# A nanobody against a bacterial Fe(2+)-trafficking protein

The binder covers a patch of helix and loop on a probable Fe(2+)-trafficking protein from bacteria. The helices present aromatic and aliphatic side chains mixed with small hydroxyl groups. A loop rich in proline borders one part of the patch, and a short, more polar loop borders another.

The target sequence is: MADTVFCVKTQKEGEKLPRPPFPNELGQRIHDSISQDGWRLWIAHSTMLINEFRIDVSSKQGTEFLLKQCEEFFFGEGSELPPDFKPADASEDGEGS

The starting nanobody is: EVQLVESGGGLVQAGGFLRLSCELRGSTSSLGEMAWFRQAPGKEREFVAGMSRSTHYAEFVKGRFTISRDNAKSTVYLQMSSLKPEDTAIYFCARANFPVAWDIEESFAYWGRGTQVTVSS

Computed backbone of the complex, before any changes:
């Protein structure tokens, strides 16, 4: 298997993350479809969200909010894949709040 | 701006002890997801220990190192004991914005400058 993935966020081939960043379905989707460059974009974006919304990153509420924002950042509106599409590299519907 | 400031490194003999400190400065944010990484000369940086609601240790350090925190001082510690020459490295403090797999260093948004630990025989 190649060390690269076509990153749905950057729209370019890029180096994959070494493993899924989360031990769940979202983590697997990110590993399958997001490059290290795409991931770094999320890290920068999440830093801005934390500062703007004054998020307590040690709290359960803050963590849950950031994970939801992560899913929307990569796979929400603008990802351009329909919700009923089920490919091997499937995207998720990001319409959840 | 958020800063991580490590201290407590130094030269010790094998079998010795050190306590590293990492102070979070800048924002009013809580400590959150904190970790220690290390990098020996000519080697890749590697995970040592992490702390969130629970603690995690790399296989090579279990039993010898303990991570802890003092929320009042916004400080995370790495208590190192039974030190070996192979523990010689620059030790970096890092902070993630949310829980992630600990060995993905690209997920850590903030890094300290590091503190040198040298273990002599």
């Amino acid at each position: 298997m190649a060390d690269t993935v076509f990153c749905v966020k950057t729209q370019k081939e890029g180096e994959k993350l070494p493993r899924p960043p989360f031990p769940n379905e979202l983590g697997q989707r990110i590993h399958d479809s997001i490059s290290q460059d795409g991931w770094r974009l999320w890290i920068a974006h999440s830093t801005m969200l934390i500062n703007e919304f004054r998020i307590d990153v040690s709290s359960k509420q803050g963590t849950e909010f950031l994970l939801k924002q992560c899913e929307e950042f990569f796979f929400g509106e603008g990802s351009e894949l329909p919700p009923d599409f089920k490919p091997a590299d499937a995207s998720e519907d990001g319409e959840g709040s | 701006e958020v800063q991580l400031v490590e201290s407590g490194g130094g030269l010790v003999q094998a079998g010795g002890f050190l306590r590293l400190s990492c102070e979070l400065r800048g924002s009013t944010s809580s400590l959150g997801e904190m970790a220690w990484f290390r990098q020996a000369p000519g080697k890749e940086r590697e995970f040592v220990a992490g702390m969130s609601r629970s603690t995690h240790y790399a296989e090579f350090v279990k039993g010898r190192f303990t991570i802890s925190r003092d929320n009042a001082k916004s400080t995370v510690y790495l208590q190192m004991s039974s030190l070996k020459p192979e523990d010689t490295a620059i030790y970096f403090c890092a902070r993630a914005n949310f829980p992630v797999a600990w060995d993905i260093e690209e997920s850590f948004a903030y890094w300290g400058r590091g503190t040198q630990v040298t273990v002599s025989s």

Residues are numbered sequentially along each chain, without an antibody numbering scheme. All structures and outcomes here come from computer prediction, and none has been confirmed by experiment. Every swap is in the nanobody, and each mutant is compared with the parent sequence, meaning the best design up to that point.

## CDR3 and the helical face

The first mutant is F98Y/E106T. In CDR3, Phe98 lies against the target's Phe22, Trp39, Trp42, Ile43 and Leu66, while Glu106 only grazes the helix around target Trp39. The mutant ranks level with the parent sequence, which stays in place. Tyr98 hydrogen-bonds to target Trp42 but packs against just that residue and Phe22, and Thr106 bonds to target Gln36. Binder Asn97 loses its bond to target Ser46, and binder Ser107 its packing on Trp39. The gains and losses may simply cancel.

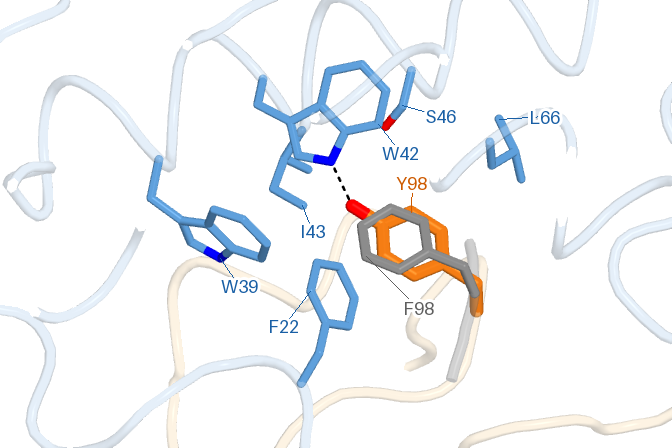
F98Y near target Phe22, Trp39 and Trp42, with the old side chain gray, the new one orange and target residues blue. In every panel, a dashed line is a polar contact in that particular model; a bond that most other predictions lack is treated as absent in the text.

N97D/F98W/S107L alters Phe98 together with Asn97, which hydrogen-bonds to the target's Ser46 and Thr47 and rests on Ile50, and Ser107, which bonds to and packs against target Trp39. This combination is predicted to weaken binding and is dropped. The model cannot place the mutant with confidence. Aspartate lacks asparagine's hydrogen-bond donor, and the other replacements add bulk, so any of them could be responsible.

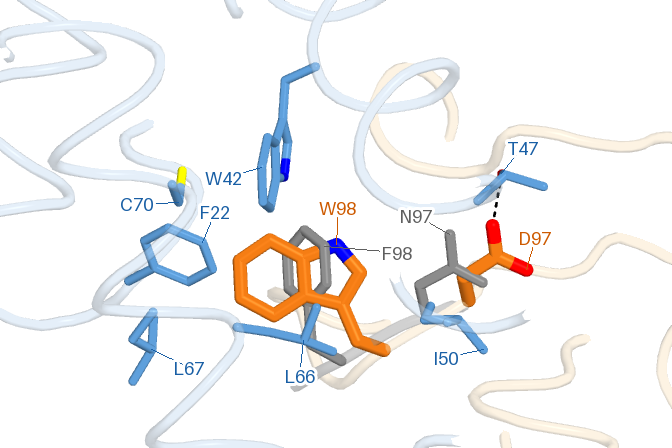
F98W and N97D among target Phe22, Trp42, Thr47 and Ile50.

V100T changes a CDR3 valine that lightly brushes the target's Pro21, Phe22 and Trp39. The mutant ranks higher and becomes the parent sequence. Thr100 hydrogen-bonds to the backbone of target Pro21. Threonine has nearly the shape of valine, so the likely benefit is a new polar contact that needs no extra room. Elsewhere, binder Glu106 settles against target Arg40, and Phe98 loses touch with target Leu66.

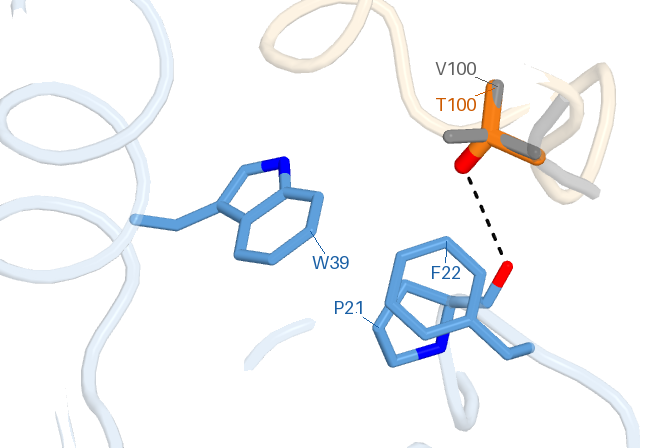
V100T beside target Pro21, Phe22 and Trp39.

## CDR1 and the borders of the site

S30G/N97H removes a CDR1 serine that hydrogen-bonds to target Ser58 and replaces the asparagine bonded to target Ser46 and Thr47. It ranks lower, and neither swap is kept. Gly30 makes only faint contact with the target's Asp56 and Ser58. His97 packs against target Ser46, Thr47 and Ile50 but bonds only to Thr47. A rigid ring may serve these hydroxyls less well than a small amide, although the lost serine bond could also contribute.

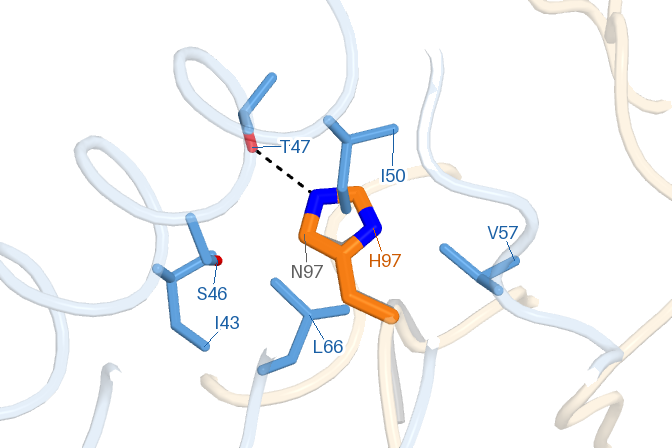
N97H facing target Ser46, Thr47 and Ile50.

In T28S/I104L, the CDR1 threonine has no lasting target contact, whereas the CDR3 isoleucine lies on the target's Pro18, Arg19 and Pro21. The pair is predicted to strengthen binding, and both swaps are carried forward. Ser28 just reaches target Ile55, and Leu104 packs on the prolines without Arg19. Binder Glu106 gives up its packing and salt bridge with target Arg40, gaining contact with Leu17 and a backbone hydrogen bond to Trp39. Leucine's different branching may let CDR3 seat better, but the swaps are not tested separately.

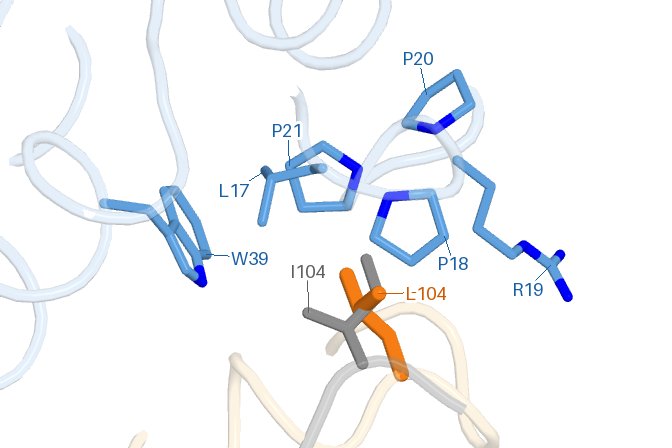
I104L along target Pro18, Arg19 and Pro21.

Next comes S30G/H56Y. Binder Ser30 now hydrogen-bonds to target Asp56, and binder His56, in CDR2, has no regular contact with the target. The mutant ranks higher and takes over as the parent sequence. Gly30 skims the target's Asp56, Val57 and Ser58, binder Ser29 comes to rest on Asp56, and Tyr56 still makes no steady contact. Glycine may help CDR1 follow the target loop, or tyrosine may act indirectly. Since S30G is tolerated here, His97 becomes the likelier cause of the earlier decline.

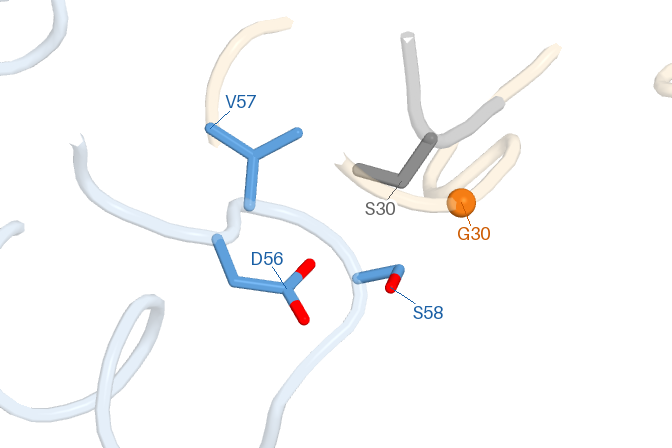
S30G next to target Asp56, Val57 and Ser58.

G32D/N97Q/F98Y combines a change at CDR1 Gly32, which grazes target Val57 and Ser58, with changes at the asparagine bonded to target Ser46 and Thr47 and the phenylalanine in the target's aromatic cluster. The mutant ranks far lower and is discarded. No reliable binding arrangement emerges. Every swap enlarges a side chain, so crowding is plausible, but its source cannot be located.

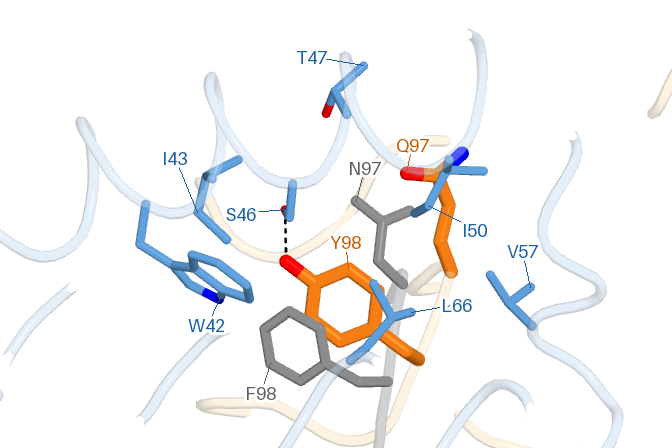
F98Y and N97Q near target Trp42, Ile43, Ser46 and Thr47.

## Around the target's Arg19 and Trp39

D103N changes a CDR3 aspartate that meets target Arg19 through a salt bridge, packing and a backbone hydrogen bond. Predicted binding weakens sharply, so the aspartate stays. Asn103 keeps the packing and the backbone bond but cannot form the salt bridge. Because the side chains are so alike in size, the missing charge is the probable cause in this parent sequence.

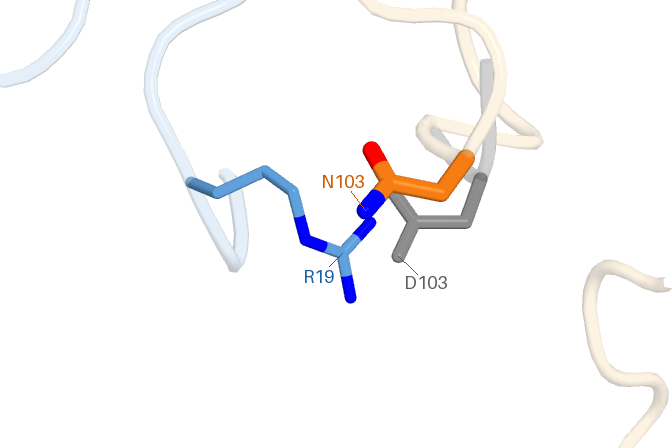
D103N opposite target Arg19.

G30R/S107R replaces the glycine skimming target Asp56 to Ser58 and the serine bonded to target Trp39. This mutant falls far below the parent sequence and is set aside. Its position on the target is uncertain. Either arginine could be too long for a place that a very small residue has occupied.

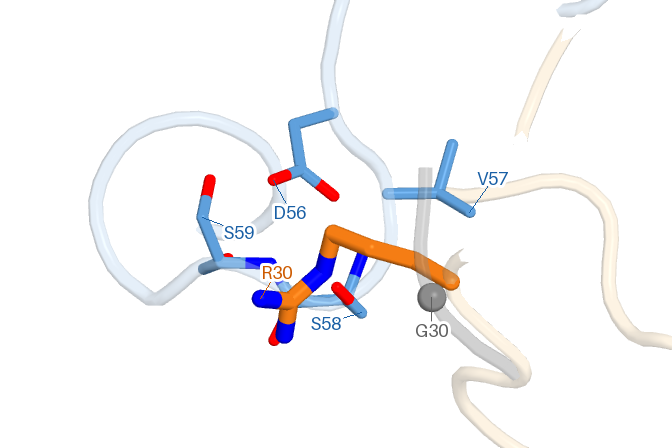
G30R, laid onto the earlier design's pose, near target Asp56, Val57 and Ser58.

N97Q/F98Y revisits the asparagine at target Ser46 and Thr47 and the phenylalanine against target Phe22, Trp39, Trp42 and Ile43, this time leaving Gly32 alone. It is predicted to weaken binding greatly and is not retained. Again the model finds no convincing placement, so G32D is not needed for that result. Tyr98 was tolerated in the first mutant, which casts suspicion on glutamine's extra length, though the surrounding sequence differs and the swaps may interact.

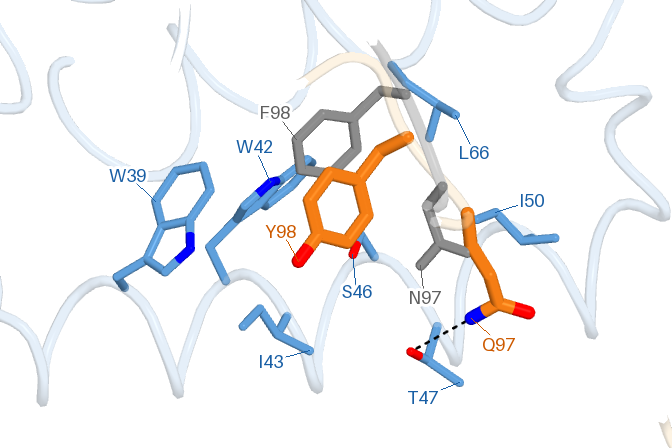
F98Y and N97Q among target Trp39, Trp42, Ser46 and Thr47.

E106F puts an aromatic ring in place of the glutamate that now packs on the target's Leu17 and Pro18. The mutant ranks much lower, and Glu106 remains. Phe106 touches target Leu17, Gln36 and Arg40 but leaves Pro18. This partly polar spot may suit a bulky hydrophobe poorly, and the earlier tolerance of threonine alongside F98Y suggests that charge is not the whole explanation.

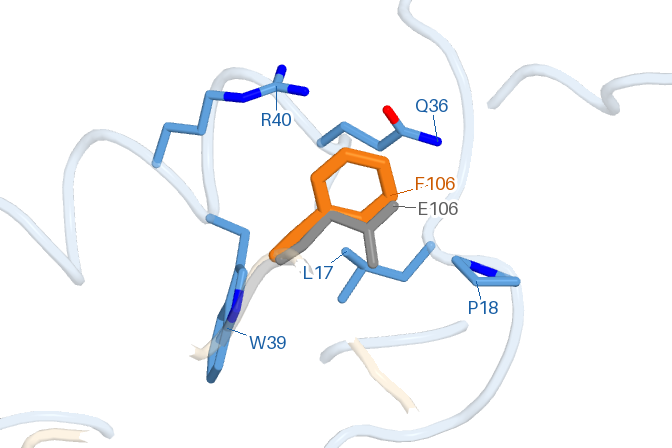
E106F between target Leu17, Gln36 and Arg40.

G30A/F98N adds a methyl group to the glycine near target Asp56 and replaces the ring that lies against target Phe22, Trp39, Trp42 and Ile43. A large loss of binding is predicted, and the parent sequence stands. The mutant has no well-defined position on the target. A small polar amide would fill the hydrophobic cluster poorly, making F98N the natural suspect, although G30A is not cleared.

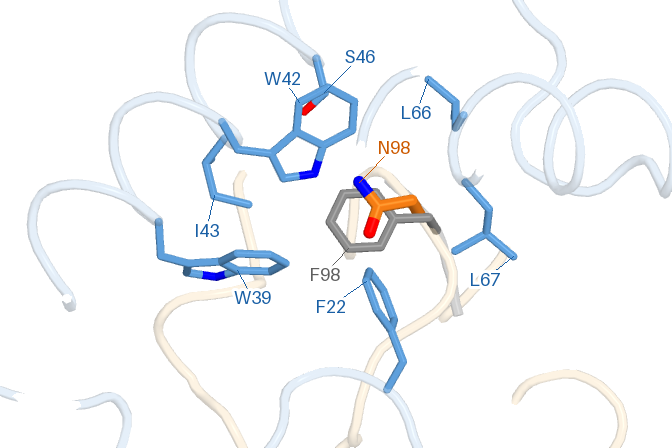
F98N within the cluster of target Phe22, Trp39, Trp42 and Ile43.

D103F returns to the aspartate paired with target Arg19. The mutant ranks far lower and goes no further. Phe103 hardly reaches the arginine. The binder also loses Thr100's hydrogen bond and Ala101's packing at target Pro21, along with Ser107's packing on Trp39. Removing the polar link to Arg19 appears to unsettle this whole stretch of CDR3.

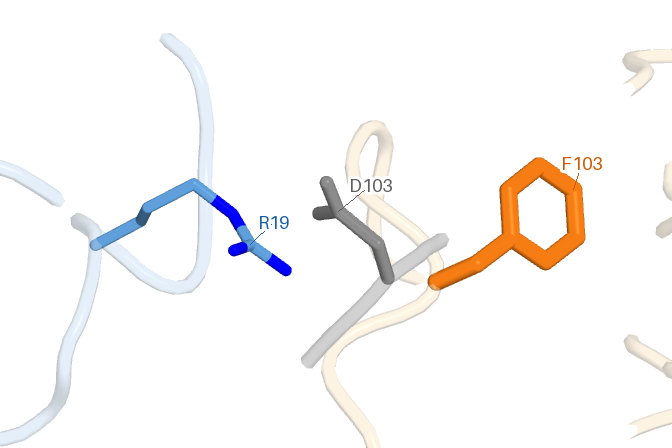
D103F beside target Arg19.

## CDR2 and its neighboring loops

R53S shortens a CDR2 arginine that has no consistent target contact. The ranking is essentially unchanged, and the swap is not adopted. Ser53 likewise stays clear of the target, and binder Ala101 loses its packing on target Pro21. Position 53 seems to contribute little directly.

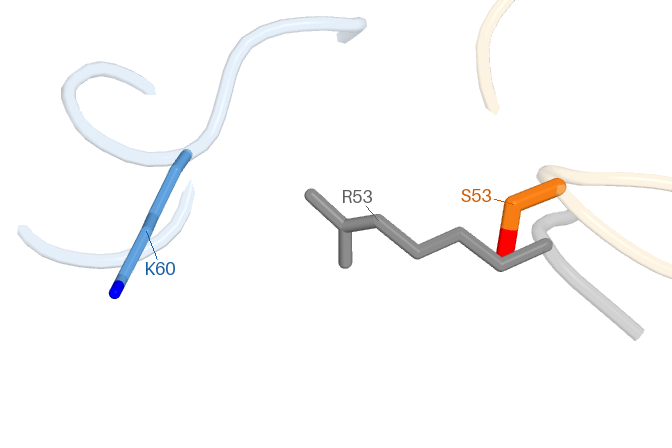
R53S with target Lys60.

E33P/R53S/D103N changes Glu33 in CDR1 and Arg53 in CDR2, neither in steady contact with the target, plus the aspartate salt-bridged to target Arg19. The mutant ranks higher, and all its swaps enter the parent sequence. Pro33 brushes target Val57, and Ser53 still has no stable contact. Asn103 keeps its packing and backbone bond with Arg19 and adds a further hydrogen bond to it. Binder Leu104 regains Arg19, and Gly30 forms a backbone hydrogen bond to target Asp56.

The same D103N swap was very costly alone, and R53S alone was neutral. Proline may therefore shape CDR1 in a way that lets both loops seat better, but E33P is never tested by itself, so the gain belongs to the combination. The salt bridge is evidently dispensable in this setting.

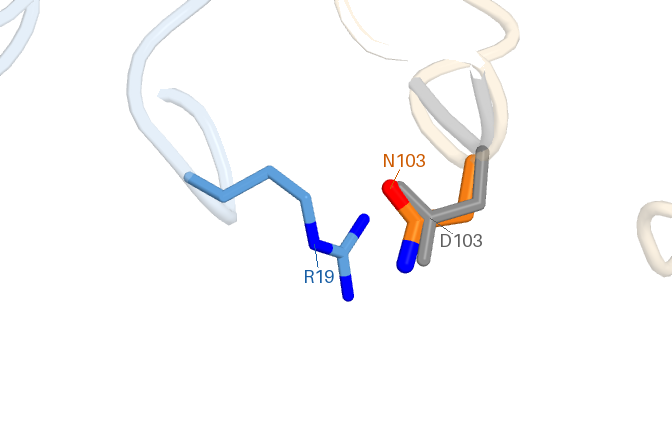
D103N alongside target Arg19.

W102E replaces a CDR3 tryptophan that makes no persistent contact with the target. Binding is predicted to weaken severely, and Trp102 is kept. The model no longer settles on a trustworthy complex. Direct contacts do not explain this, though the large ring may support the conformation of CDR3.

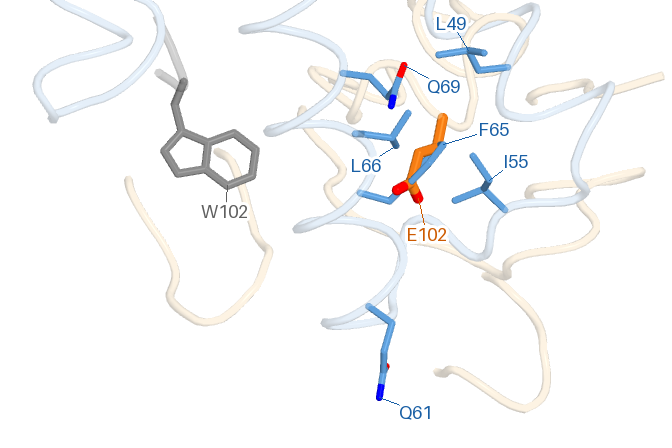
W102E, laid onto the earlier design's pose, with target Leu49, Ile55, Phe65 and Leu66.

S29Y/L104V enlarges the serine resting on target Asp56 and trims the leucine lying on target Pro18, Arg19 and Pro21. The pair ranks lower and is passed over. Tyr29 packs against target Arg54 and Ile55 and makes a backbone-to-backbone hydrogen bond with Val57, while binder Glu106 picks up target Gln36. However, Gly30 loses its bond to Asp56, and Val104 reaches only Arg19. These losses probably outweigh the new contacts.

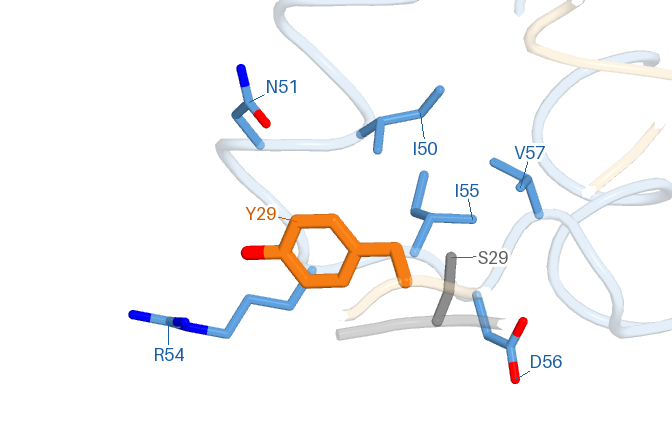
S29Y near target Arg54, Ile55, Asp56 and Val57.

S29L/P99S/S107G changes the serine on target Asp56, the CDR3 proline packed against target Thr63, and the serine bonded to target Trp39. It ranks far below the parent sequence, which is retained. The predicted placement is too uncertain to read contacts from. Losing a proline and gaining a glycine could loosen CDR3, and glycine has no hydroxyl to offer Trp39, but the individual effects are unresolved.

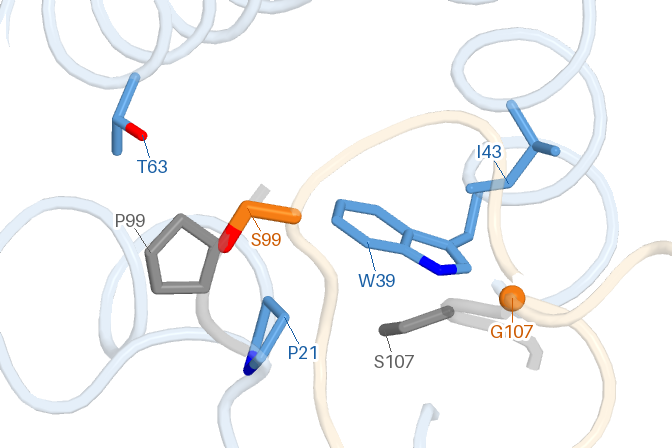
P99S and S107G with target Pro21, Trp39, Ile43 and Thr63.

## The whole interface

The best design carries T28S/S30G/E33P/R53S/H56Y/V100T/D103N/I104L. It ranks far higher than the starting nanobody, and its interface is predicted with confidence.

Its sequence is: EVQLVESGGGLVQAGGFLRLSCELRGSSSGLGPMAWFRQAPGKEREFVAGMSSSTYYAEFVKGRFTISRDNAKSTVYLQMSSLKPEDTAIYFCARANFPTAWNLEESFAYWGRGTQVTVSS

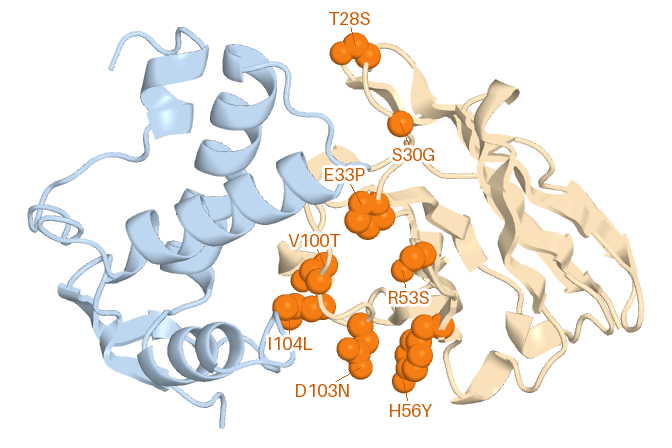
The final complex, with the target pale blue, the binder pale orange and side chains that differ from the start as orange spheres.

## What this target asks of a binder

The predictions favor an interface carried mainly by CDR3. On the helical face, binder position 98 suits an aromatic ring, preferably phenylalanine, against the target's Phe22, Trp39, Trp42 and Ile43. Position 97 suits asparagine, whose short amide bonds to target Ser46 and Thr47. Pro99 rests on target Thr63, and the small hydroxyl of Ser107 serves target Trp39. Most evidence for these preferences comes from combined swaps.

Along the target's proline-rich loop, the model favors threonine at binder position 100, which joins Ala101 in hydrogen-bonding to the backbone of Pro21, and leucine at 104 to cover Pro18, Arg19 and Pro21. Position 103 calls for a small polar partner for target Arg19: aspartate, or asparagine when accompanied by E33P/R53S. In CDR1, the small Ser29 and Gly30 lie close against target Asp56.

The predictions argue against phenylalanine at binder positions 103 and 106, and against exchanging Trp102 for glutamate despite its lack of steady contacts. Larger residues at 29, 97 or 107, or a small polar one at 98, appear only in lower-ranking combinations and are best treated with caution.